# Sequence variants of a minibinder against a Morchella A/B barrel protein

The target is a stress-response A/B barrel domain-containing protein from Morchella.

Target sequence: MTITHIVMLKYPEGTSEATIKQTLDDAIALKSTCLHPKTGKPYMLSVKAGRDNSPEGIQNGFTHLFVMEFENAEDRDYYVAKDPVHQVYVKMLGALPIGAVMVMDFEGGCY

Starting binder sequence: GLARAIIRAIRSTANRPLRALFLIVLKVKKEHPGDTELVNKVRQKVVKIANKVERTAKRLIRIVRELLGEEDDEDQ

A model of the two together, with the target as the first chain:
């Protein structure tokens, strides 16, 4: 069962558009550089990133997000806990003035 | 306040080498895609260096807070 991994970002007003674009482009690049420890090949099935455009007005201040898919929980667990490129990416995010980060994961059909 | 501004500068300064490390991995993977041993070796070394960058920044932030007080930040 695939795992969907969602990262929501709250960039403060006035944050450089170039900085935001860079962080989202870097998240997209994780697909090609996060490699399985046994096969040496990419294991992230997909990544999408973008600016919120929901018209409902209930984003609670979150401005941008990226969404990743993994084949199974083992791959997602390796990504969040062990993957060295992910670890560098998290440190890069931690060095930016991001107001909040929210992370939620789900497996389709599990309620 | 002064403490918060200095802490922000420390973090911004740390971001540059962190991103350079990230880009090194991207470049090695792009230029040597079939050399799994090289790519993994670079990935492991990059994270070790990134940990050192982060640790140094955290030490500097701790020193700033000790010298200028956490409550003397812009929250006061």
């Amino acid at each position: 069962m695939t795992i969907t991994h969602i990262v929501m970002l709250k960039y403060p007003e006035g944050t450089s558009e170039a900085t935001i674009k860079q962080t989202l482009d870097d998240a997209i690049a994780l697909k090609s550089t996060c490699l399985h420890p046994k096969t040496g090949k990419p294991y992230m099935l997909s990544v999408k990133a973008g600016r919120d455009n929901s018209p409902e007005g209930i984003q609670n201040g979150f401005t941008h997000l990226f969404v990743m898919e993994f084949e199974n929980a083992e791959d997602r667990d390796y990504y969040v806990a062990k993957d060295p490129v992910h670890q560098v990416y998290v440190k890069m995010l931690g060095a930016l003035p991001i107001g909040a980060v929210m992370v939620m994961d789900f497996e389709g059909g599990c309620y | 306040g002064l403490a918060r501004a200095i802490i922000r500068a420390i973090r911004s300064t740390a971001n540059r080498p962190l991103r350079a490390l990230f880009l090194i991995v991207l470049k090695v993977k792009k230029e040597h895609p079939g050399d799994t041993e090289l790519v993994n070796k670079v990935r492991q070394k990059v994270v070790k260096i990134a940990n050192k960058v982060e640790r140094t920044a955290k030490r500097l932030i701790r020193i700033v807070r000790e010298l200028l007080g956490e409550e003397d930040d812009e929250d006061q």

All structures and effects on binding described here are computed predictions, not measurements.

## K27A

Lys27, in the binder's first helix, makes no lasting contact with the target. Its replacement with alanine is predicted to be deleterious. Ala27 makes none either, so the contacts do not explain the loss.

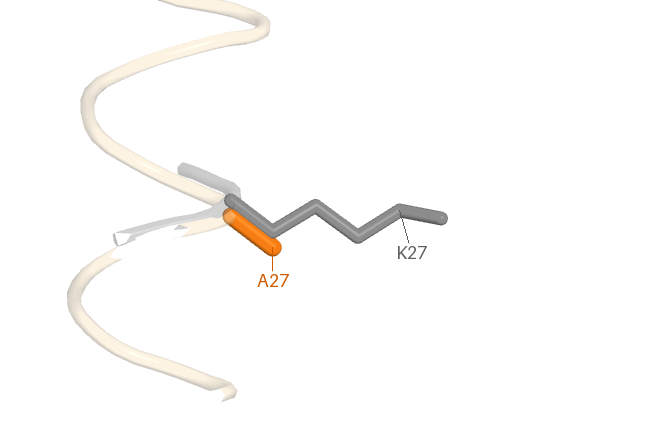
The K27A site, with no target residue near enough to draw; close-ups show old side chains in gray, new ones in orange and target residues in blue. Here and below, any dashes link polar atoms that lie close in one sampled model; only those that persist from model to model count as bonds in the text.

## R11I and F22V

In the first helix, Arg11 rests against target Ala95, while Phe22 lies among target Asp26, Leu30, Val85, Tyr89 and Met92. The variant is predicted to bind far more weakly, and no reliable complex emerges. Valine probably cannot fill the largely hydrophobic space the ring occupies, although R11I may contribute.

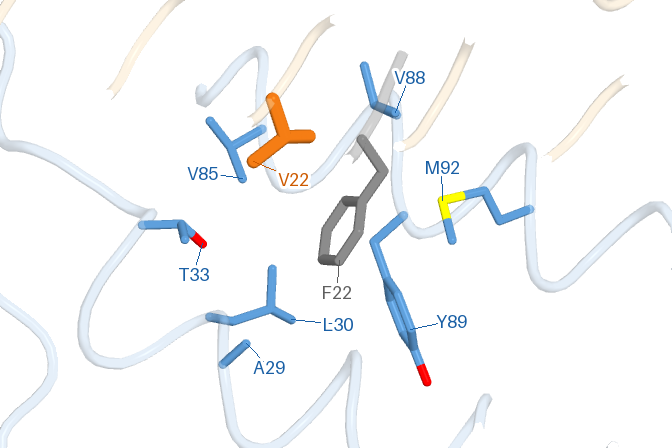
F22V with target Leu30, Val85, Tyr89 and Met92.

## I61T

Ile61, in the second helix, has no steady contact with the target. The predicted effect of threonine is neutral. It also stays clear of the interface, which may explain the tolerance.

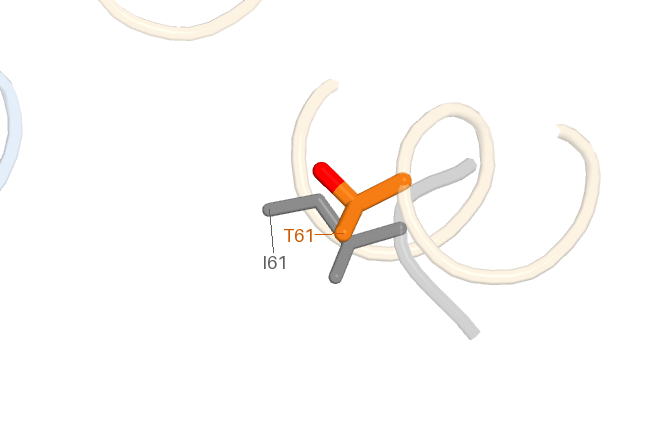
I61T, with no target residue close enough to show.

## L26D and T36K

Binder Leu26 contacts target Ala29 and Thr33, and Thr36 in the second helix only grazes target Gly40. Together the replacements are predicted to be strongly deleterious, leaving the binding mode uncertain. Burying a charged aspartate in place of leucine is a plausible cause, but is not separated from T36K.

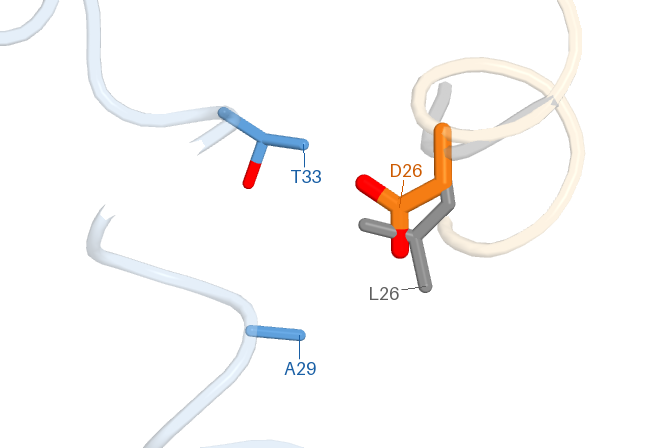
L26D, superimposed on the earlier design's pose, beside target Ala29 and Thr33.

## R19K

Binder Arg19 hydrogen-bonds to target Gln22, lies against Gln22 and Met92, and forms a salt bridge with Asp26. With lysine, predicted binding is weaker. The salt bridge and Gln22 packing survive, but the hydrogen bond and Met92 contact disappear. Charge alone appears insufficient without arginine's longer reach and broad guanidinium group.

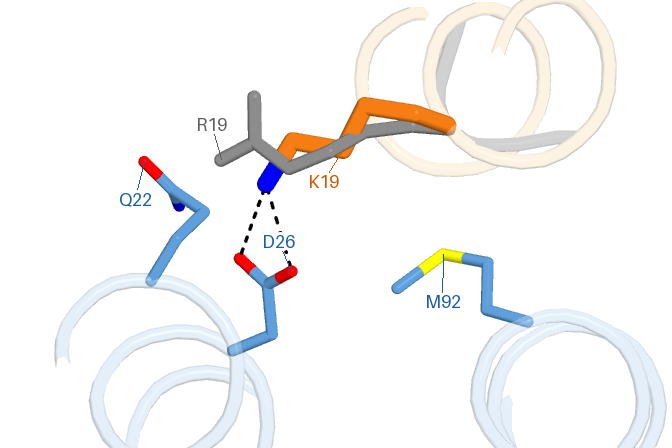
R19K with target Gln22, Asp26 and Met92.

## R19W and F22R

This variant changes both Arg19, the partner of target Gln22 and Asp26, and Phe22, which covers the patch around target Leu30 and Met92. The predicted effect is strongly negative, with no dependable placement of the binder. Either replacement could be responsible: tryptophan cannot form the salt bridge, and arginine brings charge to a mostly nonpolar site.

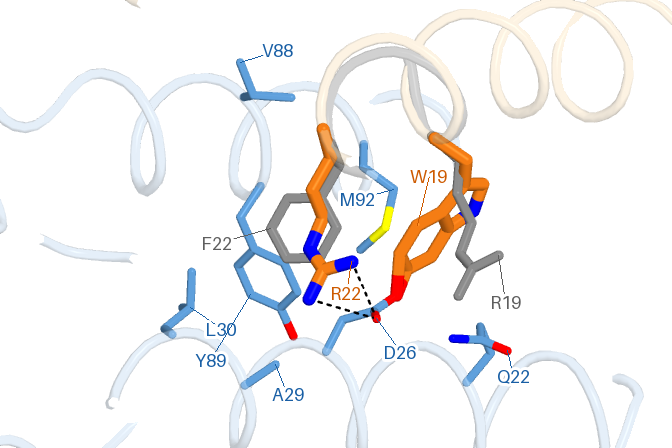
R19W and F22R among target Gln22, Asp26, Leu30, Tyr89 and Met92.

## S12H and A50R

Ser12 in the first helix brushes target Ala95, and Ala50 in the second sits against target Lys91. Predicted binding falls sharply, and the complex is no longer modelled with confidence. Arginine may crowd the target helix and repel Lys91, though the histidine's share is unknown.

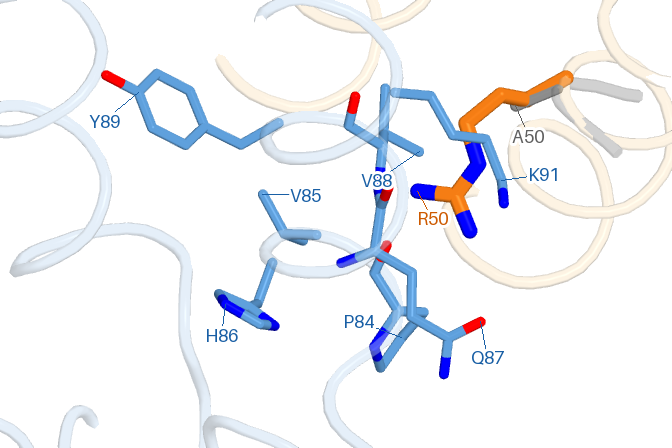
A50R, overlaid on the earlier design's pose, near target Gln87, Val88 and Lys91.

## F22T and N51Y

Phe22 contacts the target's hydrophobic patch, and binder Asn51 hydrogen-bonds to target Lys91. This pair is predicted to be highly deleterious and yields no trustworthy pose. Small, polar threonine is probably a poor substitute for the ring, and tyrosine may also disrupt the bond to Lys91.

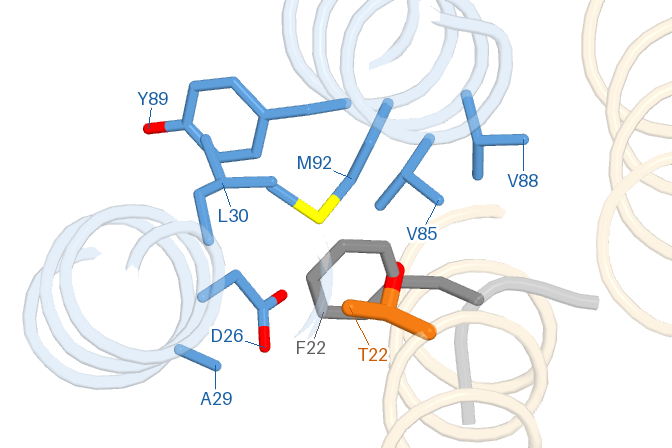
F22T with target Leu30, Val85, Tyr89 and Met92.

## R11K and E54N

Arg11 touches target Ala95, while Glu54 in the second helix lies against target Lys91 and forms a salt bridge with it. The variant is predicted to bind much more weakly, without a well-defined binding mode. R11K preserves charge, so loss of the salt bridge is the likelier cause, although neither replacement is isolated.

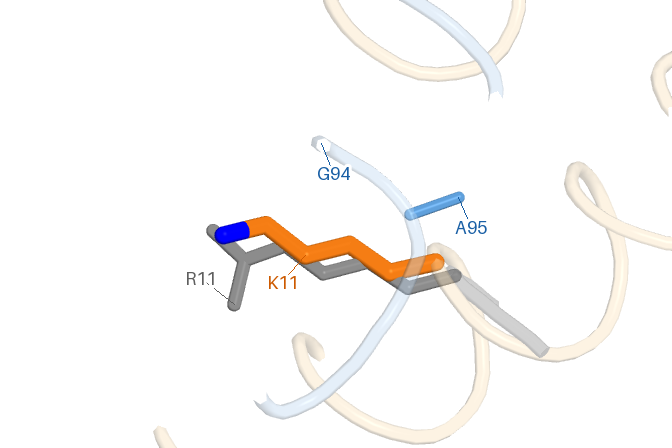
R11K beside target Gly94 and Ala95.

## R43D

Arg43, in the second helix, hydrogen-bonds to the backbone of target Leu35, contacts Leu35, Pro84 and Val85, and forms a salt bridge with Asp83. Aspartate here is predicted to be beneficial, and the variant becomes the current lead. Asp43 touches only Pro84. Elsewhere, binder Lys29 gains a hydrogen bond to the backbone of target Thr33, and binder Val47 loses contact with Gln87. The new bond may compensate, but the contacts do not readily explain the gain.

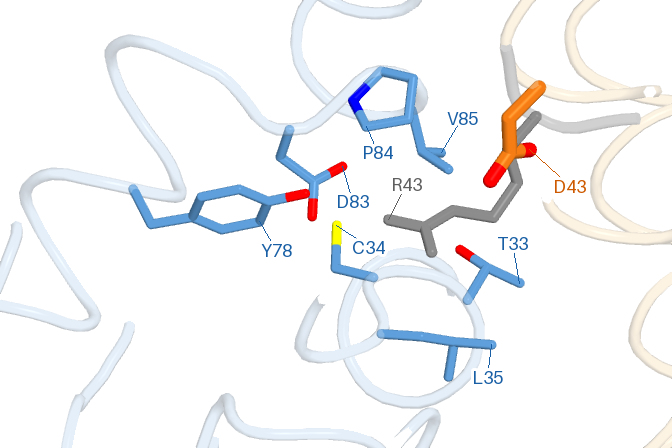
R43D with target Leu35, Asp83, Pro84 and Val85.

## L26V and D43R

In the current lead, Leu26 contacts target Ala29 and Thr33, and Asp43 contacts Pro84. The variant, which shortens the leucine and restores arginine, is predicted to bind more tightly and is carried forward.

Val26 touches only Thr33. Arg43 recovers its earlier contacts and adds a hydrogen bond to the Thr33 backbone, while Lys29 loses its own. Binder Phe22 now reaches Ala29, Val25 shifts from Val85 to Thr33, and Val47 regains Gln87. L26V is the only net change from the start, which suggests that the smaller side chain lets its neighbors settle closer to the target.

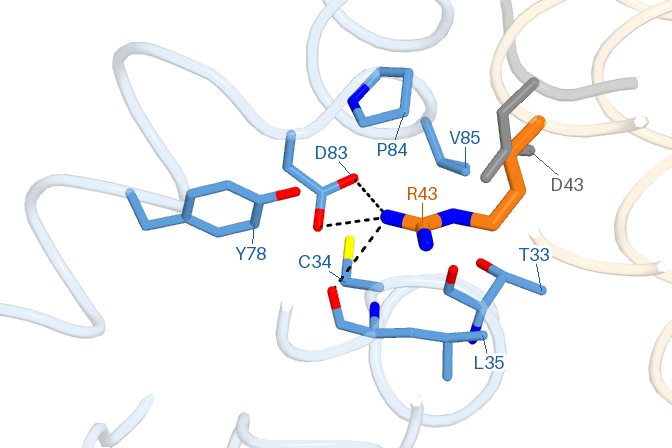
D43R with target Thr33, Leu35, Asp83, Pro84 and Val85.

## E54I

Binder Glu54 pairs with target Lys91 through packing and a salt bridge. Isoleucine alone has a strongly negative predicted effect, and no convincing complex forms. Together with the variant containing E54N, this suggests that the position needs its negative charge.

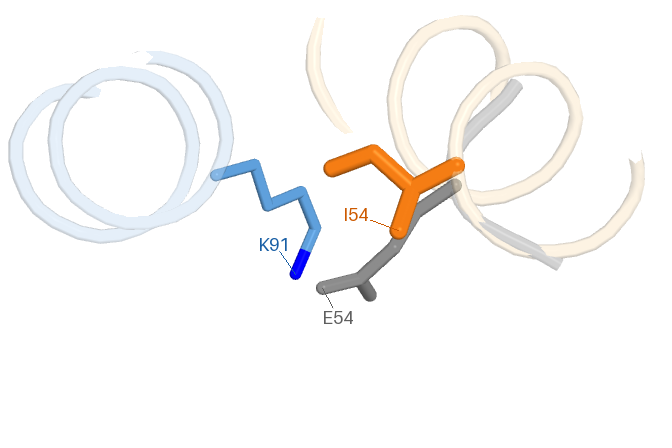
E54I, placed on the earlier design's pose, next to target Lys91.

## V47L and K48E

In the second helix, Val47 contacts target Pro84, Gln87 and Val88, whereas Lys48 has no persistent partner on the target. The predicted effect is positive, and both replacements enter the current lead. Leu47 touches the same residues, Glu48 touches none, and binder Phe22 loses a contact with Val88. Leucine may fit more snugly or favor the helix, and glutamate may complement nearby target Lys91, but their contributions cannot be separated.

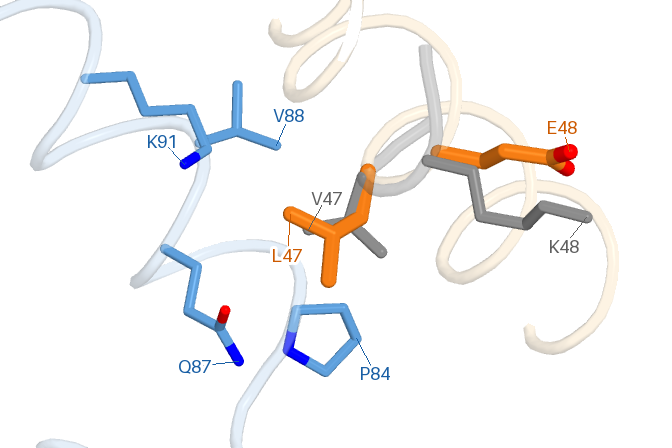
V47L and K48E near target Pro84, Gln87, Val88 and Lys91.

## P17R

Pro17 lies in the first helix without steady target contact. Arginine is predicted to tighten binding and is retained. It adds no contact, so the benefit may come from removing a proline, which lacks a backbone NH and can distort the helix carrying Arg19 and Phe22.

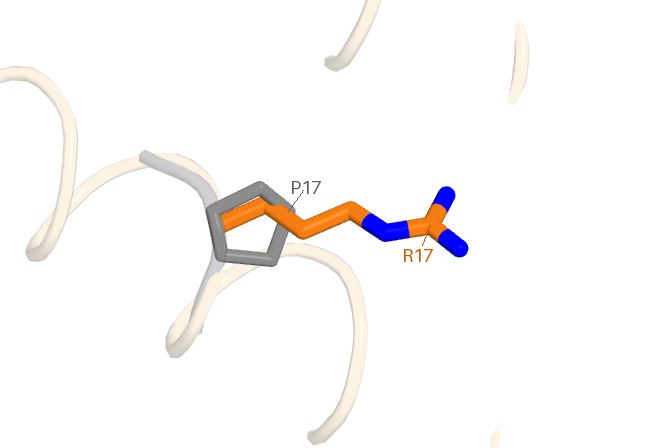
P17R, with no target residue within drawing range.

## V25T

Binder Val25, in the first helix, rests on target Thr33. The similarly sized threonine is predicted to be deleterious. It contacts Val85 instead, while Phe22 loses Ala29 and Arg43 loses its hydrogen bond to Thr33. The hydroxyl probably unsettles the close nonpolar packing here.

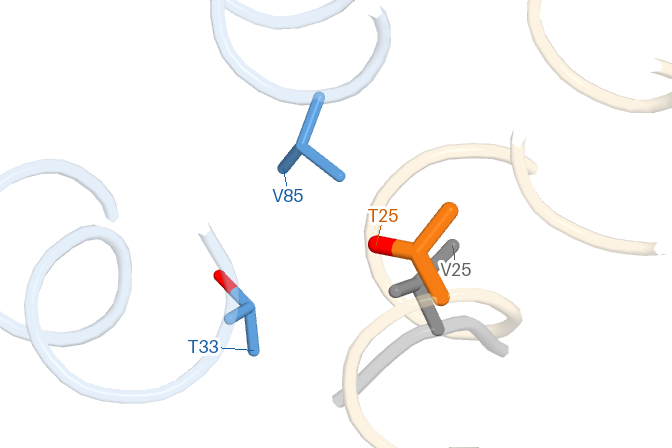
V25T with target Thr33 and Val85.

## K29E

Lys29, further along the first helix, lies against target Leu35. Reversing its charge is predicted to weaken binding greatly. Glu29 touches both Thr33 and Leu35, but binder Phe22 loses Tyr89, Val25 loses Thr33 and Leu47 loses Val88. A carboxylate may be unfavorable near the target's backbone carbonyls, shifting the wider interface.

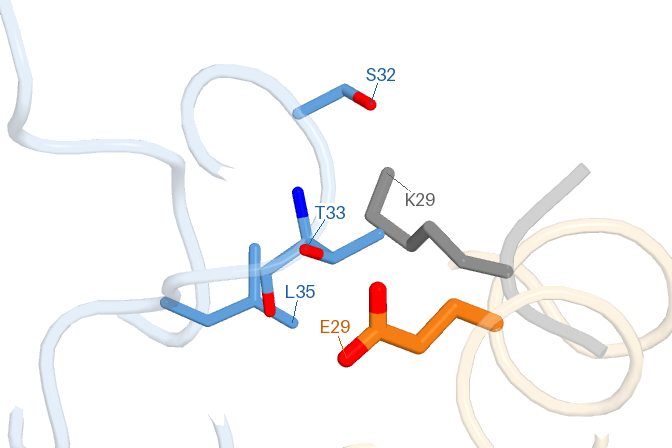
K29E with target Ser32, Thr33 and Leu35.

## The final design

The best design carries P17R, L26V, V47L and K48E, with the original Arg43 restored. It is predicted to bind far more tightly than the starting design, through a confidently modelled interface.

Final binder sequence: GLARAIIRAIRSTANRRLRALFLIVVKVKKEHPGDTELVNKVRQKVLEIANKVERTAKRLIRIVRELLGEEDDEDQ

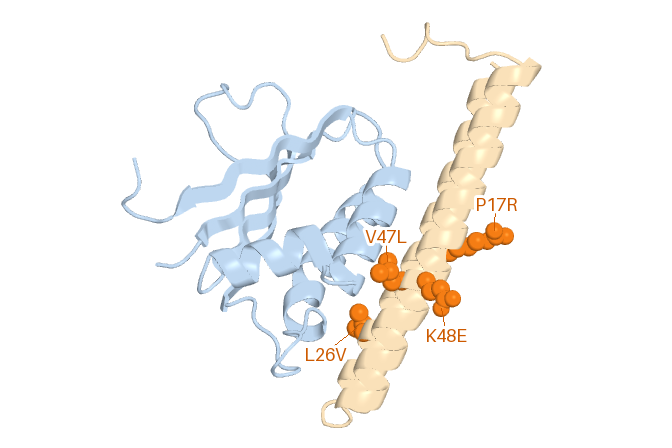
The final complex, with the target in pale blue, the binder in pale orange and side chains that differ from the start as orange spheres.

## What the target wants from a binder

On the first helix, the predictions favor a large hydrophobic residue such as Phe22 against target Leu30, Val85, Tyr89 and Met92, although every replacement there came paired with another. Beside it, they favor arginine over lysine at binder position 19, facing target Gln22 and Asp26. Compact nonpolar residues suit positions 25 and 26 against target Thr33, and lysine suits position 29 beside Leu35. Binder Asn15 and Leu18, both untested, extend the interface around target Met92.

On the second helix, the predictions favor an acidic residue at position 54 to pair with target Lys91, which Asn51 also hydrogen-bonds. Leu47 and the small Ala50 sit against target Val88. Arg43 links the Thr33 and Leu35 backbone to Asp83, though the aspartate variant indicates that it is not essential.

The predictions argue against a neutral residue at binder position 54, glutamate at 29, threonine at 25, proline at 17 and alanine at 27. On the weaker evidence of paired replacements, they also disfavor small or charged residues at 22, aspartate at 26 and arginine at 50.